Substitutions in a minibinder against a Salvia C2 domain-containing protein

The target was a C2 domain-containing protein from Salvia.

Target sequence: MESYNKPKYSSHAPATGFGDATGFDLTLVSVNNLQCQRRFSSNIKVYAKVQLDGGNVRETGRYLAVGLNSTLNSTVHYPITNDTRGNLLVRLYYERTLGHTSIGEVTIDVTKLFEGWRDSRQNTKTFPLPKGELNITYRFALAQAGN

Starting minibinder: SQEIAELREDLALSRQYVQAARRAASLPENAFRSALQSAEAQGQDLQENLQKYRQAGAGSEQDQAEYREIEEQNRELQRQNQQLRAEYERRYLQ

Co-folded model of the target and the binder:
Amino acid sequence: MESYNKPKYSSHAPATGFGDATGFDLTLVSVNNLQCQRRFSSNIKVYAKVQLDGGNVRETGRYLAVGLNSTLNSTVHYPITNDTRGNLLVRLYYERTLGHTSIGEVTIDVTKLFEGWRDSRQNTKTFPLPKGELNITYRFALAQAGN
Amino acid sequence: SQEIAELREDLALSRQYVQAARRAASLPENAFRSALQSAEAQGQDLQENLQKYRQAGAGSEQDQAEYREIEEQNRELQRQNQQLRAEYERRYLQ
């Protein structure tokens, strides 16, 4: 086996490397261990704003927090094109009467998700927030060979 | 008022993000891009909250004066974001 001699251009070439992927599904599963939630507040709602590569802001619905957790189970789909860089910004909020209050944000490099992605399993990740954590699942759609 | 105090906190946060993006301008591309995107996103959030305050209408004359000051400072932070975006594009997209 002689695989060591392959040239490796690891310096930032993978930032545009999505192989045959044509789409990306992000599921925002839950926000957990929220430290800034008031214990006696029972009607706090959580939502997210998602942007890929500085594009249009997409919002989830509003989801009641139960204890220190909120289950969103919200999926957004993005096509992957030659212009996709994979810089995904997820911002979490509590809804307030006038505007919103930030829980925190996560910047996700989608190319790193693709590098670790396996179609044969549930693909999950947990990201720290300043006062909690975000749990996601993700999936890539691949182009069909010869189709 | 409480709405003005919250807008002041939003402004302070927006300023922190702009300053972080300015510091990140001397770091590698990914760090600069990410910090700038976050600063722009926080600026949009503040702009939305300011617009909601304006649309809600009244408040004391003192509150309206503070609103205008916050709005002016937000415009300056947005100008700084635009300058950072232009610098990023000059370095990496031209």

All structures and changes in binding described here were predicted by computation, and none was measured.

The first variant combined Glu6Tyr in the binder's first helix with Ser34Asn in its second. Glu6 had formed a salt bridge with target Arg96, while Ser34 had grazed target Asn87 and Thr107. The pair outperformed the starting design in silico and became the current lead. Tyr6 lay against Arg96, Asn34 hydrogen-bonded to Asn87 and rested on Thr107, and binder Gln42 gained a hydrogen bond to target Arg91. Either substitution could have been responsible.

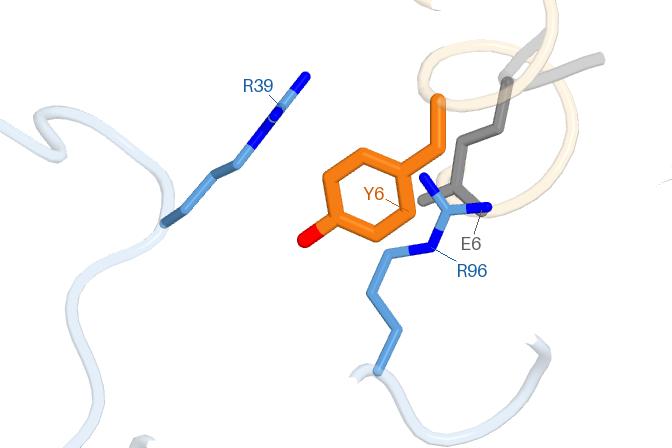
Glu6Tyr near target Arg39 and Arg96, with the old side chain gray, the new one orange and target residues blue. The close-ups each come from a single predicted structure, whose polar contacts are dashed; some don't hold up in repeat predictions, and the text doesn't count them.

Tyr6Gln replaced the ring lying against target Arg96 with an amide. In silico, this variant underperformed the current lead, and it could not be placed reliably on the target. An aromatic face probably suited the flat guanidinium group of arginine better.

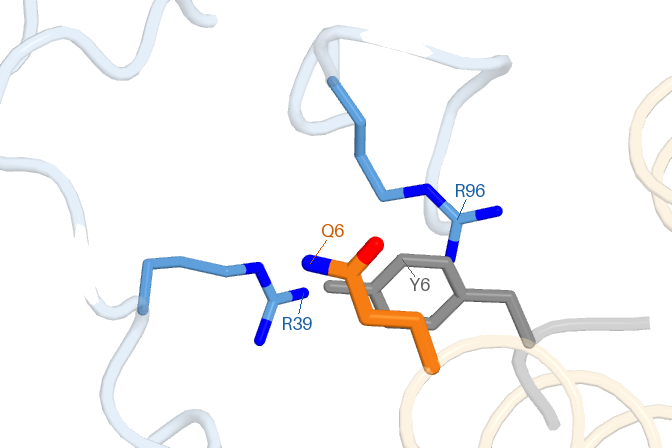
Tyr6Gln near target Arg39 and Arg96.

Glu72Arg reversed a charge in the third helix, at a position without steady target contact. The variant ranked about level in silico and was not kept. Arg72 also made no lasting contact, although binder Asn34 and Gln37 lost their hydrogen bonds to target Asn87, hinting that these mattered little.

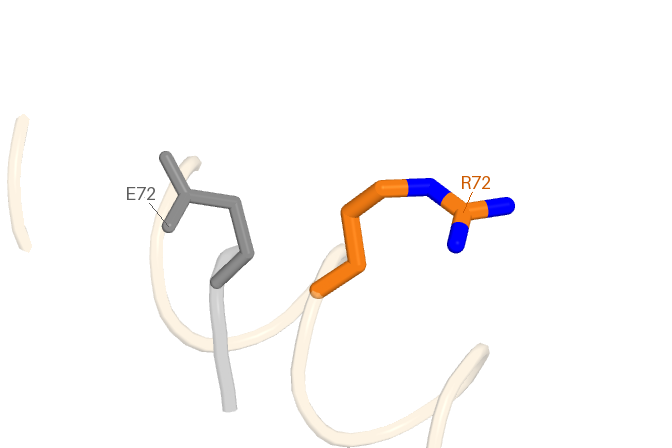
Glu72Arg, with no target residue close enough to draw.

Gln37Asp and Lys52Thr came together in the second helix, where Gln37 had hydrogen-bonded to target Asn87 and Lys52 had touched target Gly99. The combination underperformed in silico and gave no dependable model of the complex. A carboxylate near target Asp53 may have been unfavorable, but the two effects could not be separated.

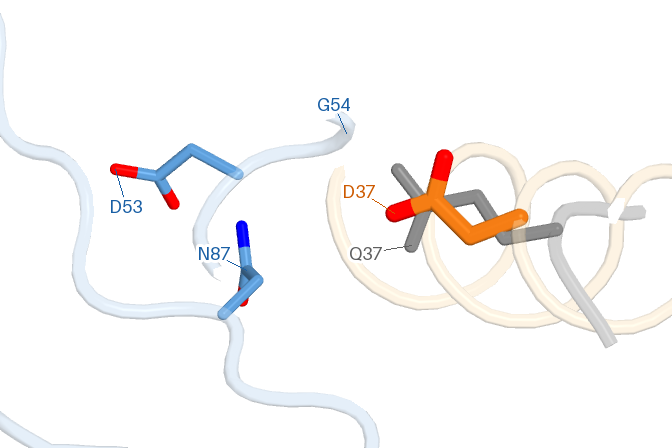
Gln37Asp near target Asp53, Gly54 and Asn87.

Asn34Thr altered the residue that bonded to target Asn87 and rested on Thr107. It roughly matched the current lead in silico, and Asn34 stayed. Thr34 had no steady contact and binder Gln37 lost its bond to Asn87, while binder Glu9 gained a salt bridge with target Arg38. Either the lost contacts were minor or the new one compensated.

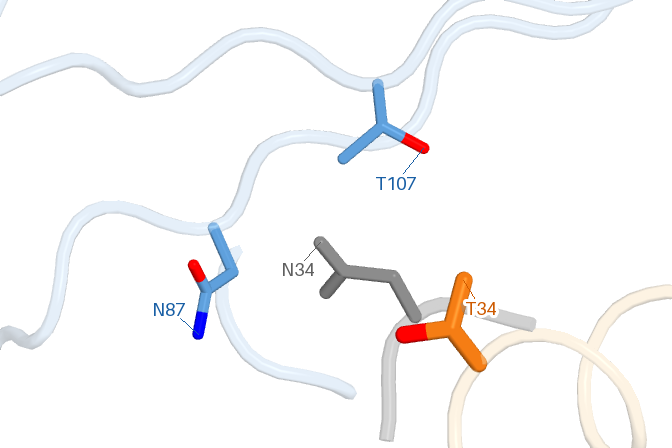
Asn34Thr beside target Asn87 and Thr107.

Ser38Tyr enlarged a second-helix residue that had hydrogen-bonded to Glu105 on a target strand. This variant underperformed by a wide margin in silico, with no trustworthy bound arrangement. The ring was probably too large for a space where serine's short hydroxyl reached the carboxylate.

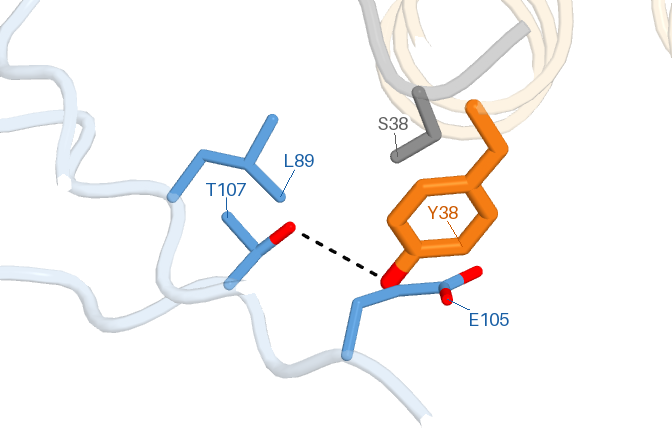
Ser38Tyr among target Leu89, Glu105 and Thr107.

In the first helix, Asp10Ile put a branched hydrocarbon in place of an acid paired with target Arg96. It underperformed heavily in silico, and its position on the target was uncertain. The likely cost was the salt bridge to that loop arginine.

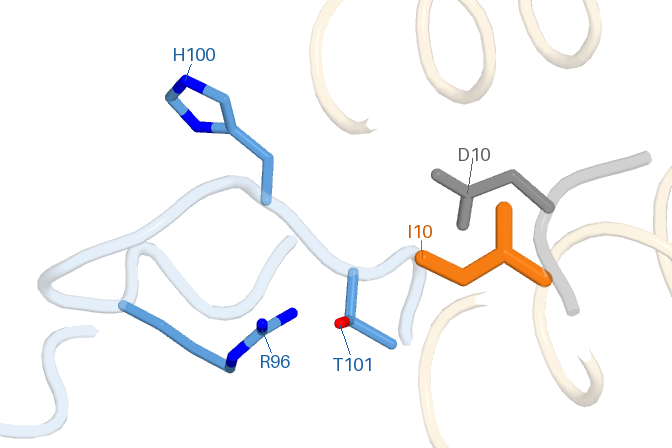
Asp10Ile near target Arg96, His100 and Thr101.

Gln37Met exchanged the amide bonded to target Asn87 for a flexible, nonpolar side chain. The variant outperformed the current lead in silico and replaced it. Met37 only brushed target Gly54, Asn87 and Leu89, and binder Asn34 lost its bond to Asn87. These contacts did not readily explain the gain, though methionine may have been easier to shield from water beside Leu89.

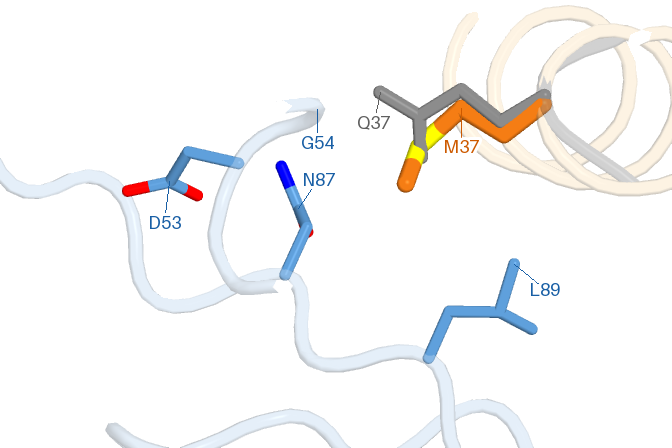
Gln37Met near target Asp53, Gly54, Asn87 and Leu89.

Tyr6Leu was paired with Glu48Lys, changing both the ring against target Arg96 and a second-helix acid that formed a salt bridge with target Lys49. In silico the pair greatly underperformed, leaving no reliable complex. Lys48 may have repelled Lys49, and losing the ring may have added to the cost.

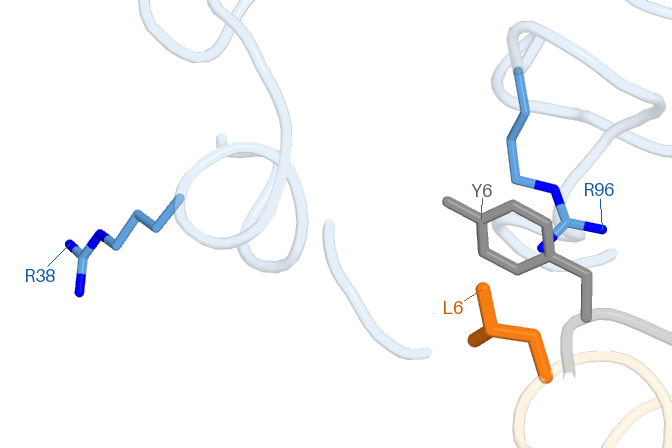
Tyr6Leu near target Arg38 and Arg96.

Gln42Glu placed a charge on the second-helix residue hydrogen-bonded to target Arg91. It underperformed markedly in silico, even though Glu42 formed a salt bridge with that arginine. The contact did not account for the result; perhaps partly burying another acid near binder Asp45 cost more than the pairing returned.

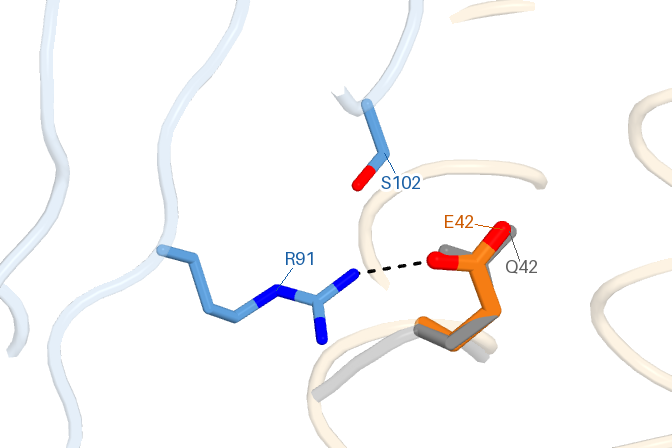
Gln42Glu beside target Arg91 and Ser102.

Leu13Glu introduced an acid at a first-helix position that lightly touched target Ser102. The variant underperformed in silico. Glu13 kept that marginal contact, but binder Gln42 lost its bond to target Arg91, suggesting that leucine had helped to organize the nearby interface.

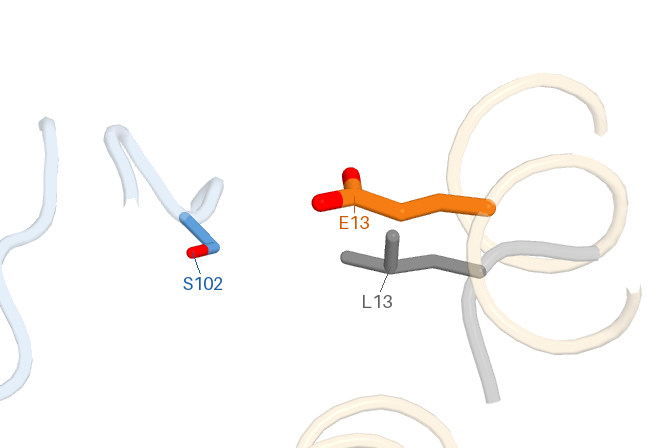
Leu13Glu beside target Ser102.

Gln44Val and Asp45Tyr changed neighbors in the second helix. Gln44 had only skimmed target Val57, whereas Asp45 had formed salt bridges with target Lys49 and Arg91, hydrogen-bonded to Tyr93 and nestled against Tyr93 and His100. The variant underperformed severely in silico and could not be positioned with confidence. Loss of the aspartate's network was the likelier cause, though neither substitution was tried alone.

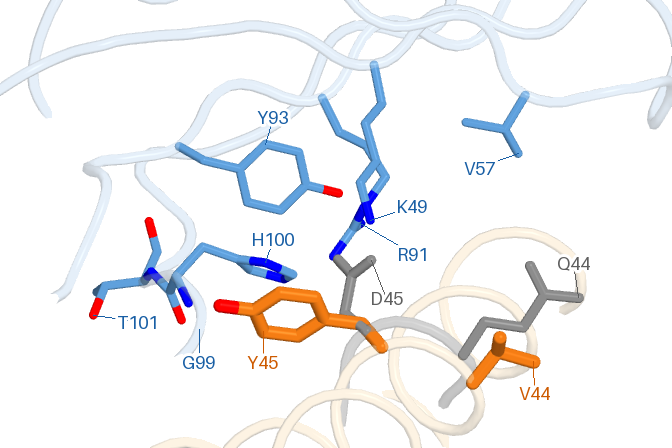
Asp45Tyr and Gln44Val laid onto the earlier design's pose, near target residues including Lys49, Val57, Arg91, Tyr93 and His100.

Asn34Gln and Ala41Asp altered second-helix residues resting on target Thr107 and Arg91, respectively. Together they substantially underperformed in silico, without a credible bound structure. Asp41 may have been poorly accommodated beside nonpolar target Leu89 despite the nearby arginine, but Gln34 could also have contributed.

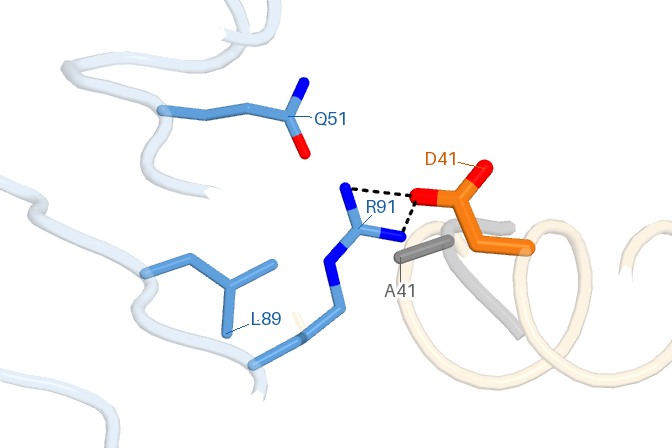
Ala41Asp near target Gln51, Leu89 and Arg91.

Glu48Ser replaced the acidic partner of target Lys49 with a short, neutral residue. It underperformed sharply in silico and yielded no reliable placement. Losing the salt bridge thus appeared costly even without the repulsion that lysine might have introduced earlier.

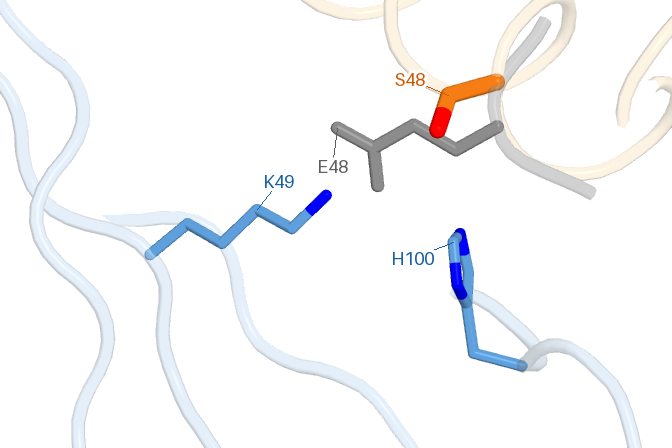
Glu48Ser near target Lys49 and His100.

Ala41Met lengthened the small side chain touching target Arg91. This variant outperformed the current lead by a large margin in silico and was carried forward. Met41 spread across target Lys49, Gln51, Val57, Leu89 and Arg91, while binder Tyr17 gained a hydrogen bond to Arg91. Methionine probably filled space over the target's strands that alanine had left empty, without the burden of burying a charge such as aspartate's.

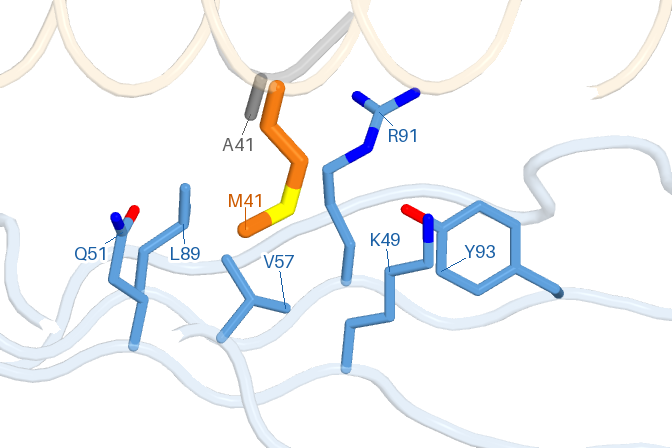
Ala41Met among target Lys49, Gln51, Val57, Leu89, Arg91 and Tyr93.

Glu72Arg was tried again in this background, where Glu72 still lacked a steady target contact. The result in silico was essentially unchanged, and glutamate was retained. Arg72 found no lasting partner either, consistent with a position outside the interface.

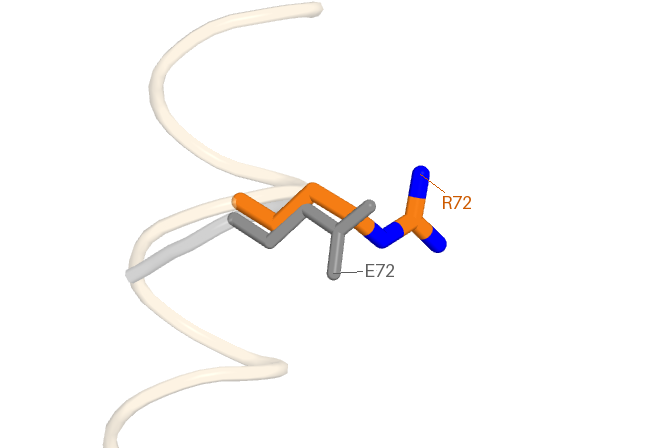
Glu72Arg, with no target residue near enough to be shown.

The best design carried Glu6Tyr, Ser34Asn, Gln37Met and Ala41Met, and it far outperformed the starting minibinder in silico, with a confidently predicted interface.

Final sequence: SQEIAYLREDLALSRQYVQAARRAASLPENAFRNALMSAEMQGQDLQENLQKYRQAGAGSEQDQAEYREIEEQNRELQRQNQQLRAEYERRYLQ

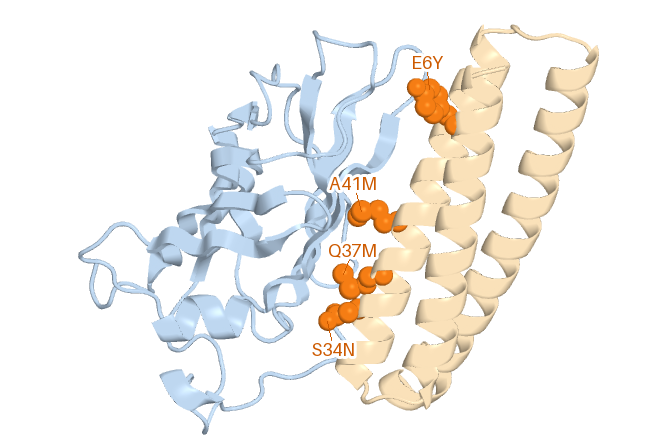
The final complex, with the target pale blue, the binder pale orange and side chains that differ from the start as orange spheres.

The predictions favored a binder whose second helix combined nonpolar packing on the target's strands with precisely placed acids. Methionine suited binder position 41, over target Val57, Leu89 and Arg91, and also position 37. Around these, the models favored keeping binder Asp45 between target Lys49 and Arg91, Glu48 opposite target Lys49, a neutral Gln42 beside target Arg91, and a small Ser38 bonded to target Glu105. On the first helix, they favored an aromatic residue at 6 and aspartate at 10, both near target Arg96, with leucine at 13. Positions 34 and 72 tolerated threonine and arginine, respectively.

The changes to avoid, by these predictions, were a bulky ring at binder position 38, loss of the acids at 10, 48 and probably 45, and new acids at 13, 42 and possibly 37 and 41. Although the target offered several basic side chains, predicted binding benefited from negative charge only at particular positions.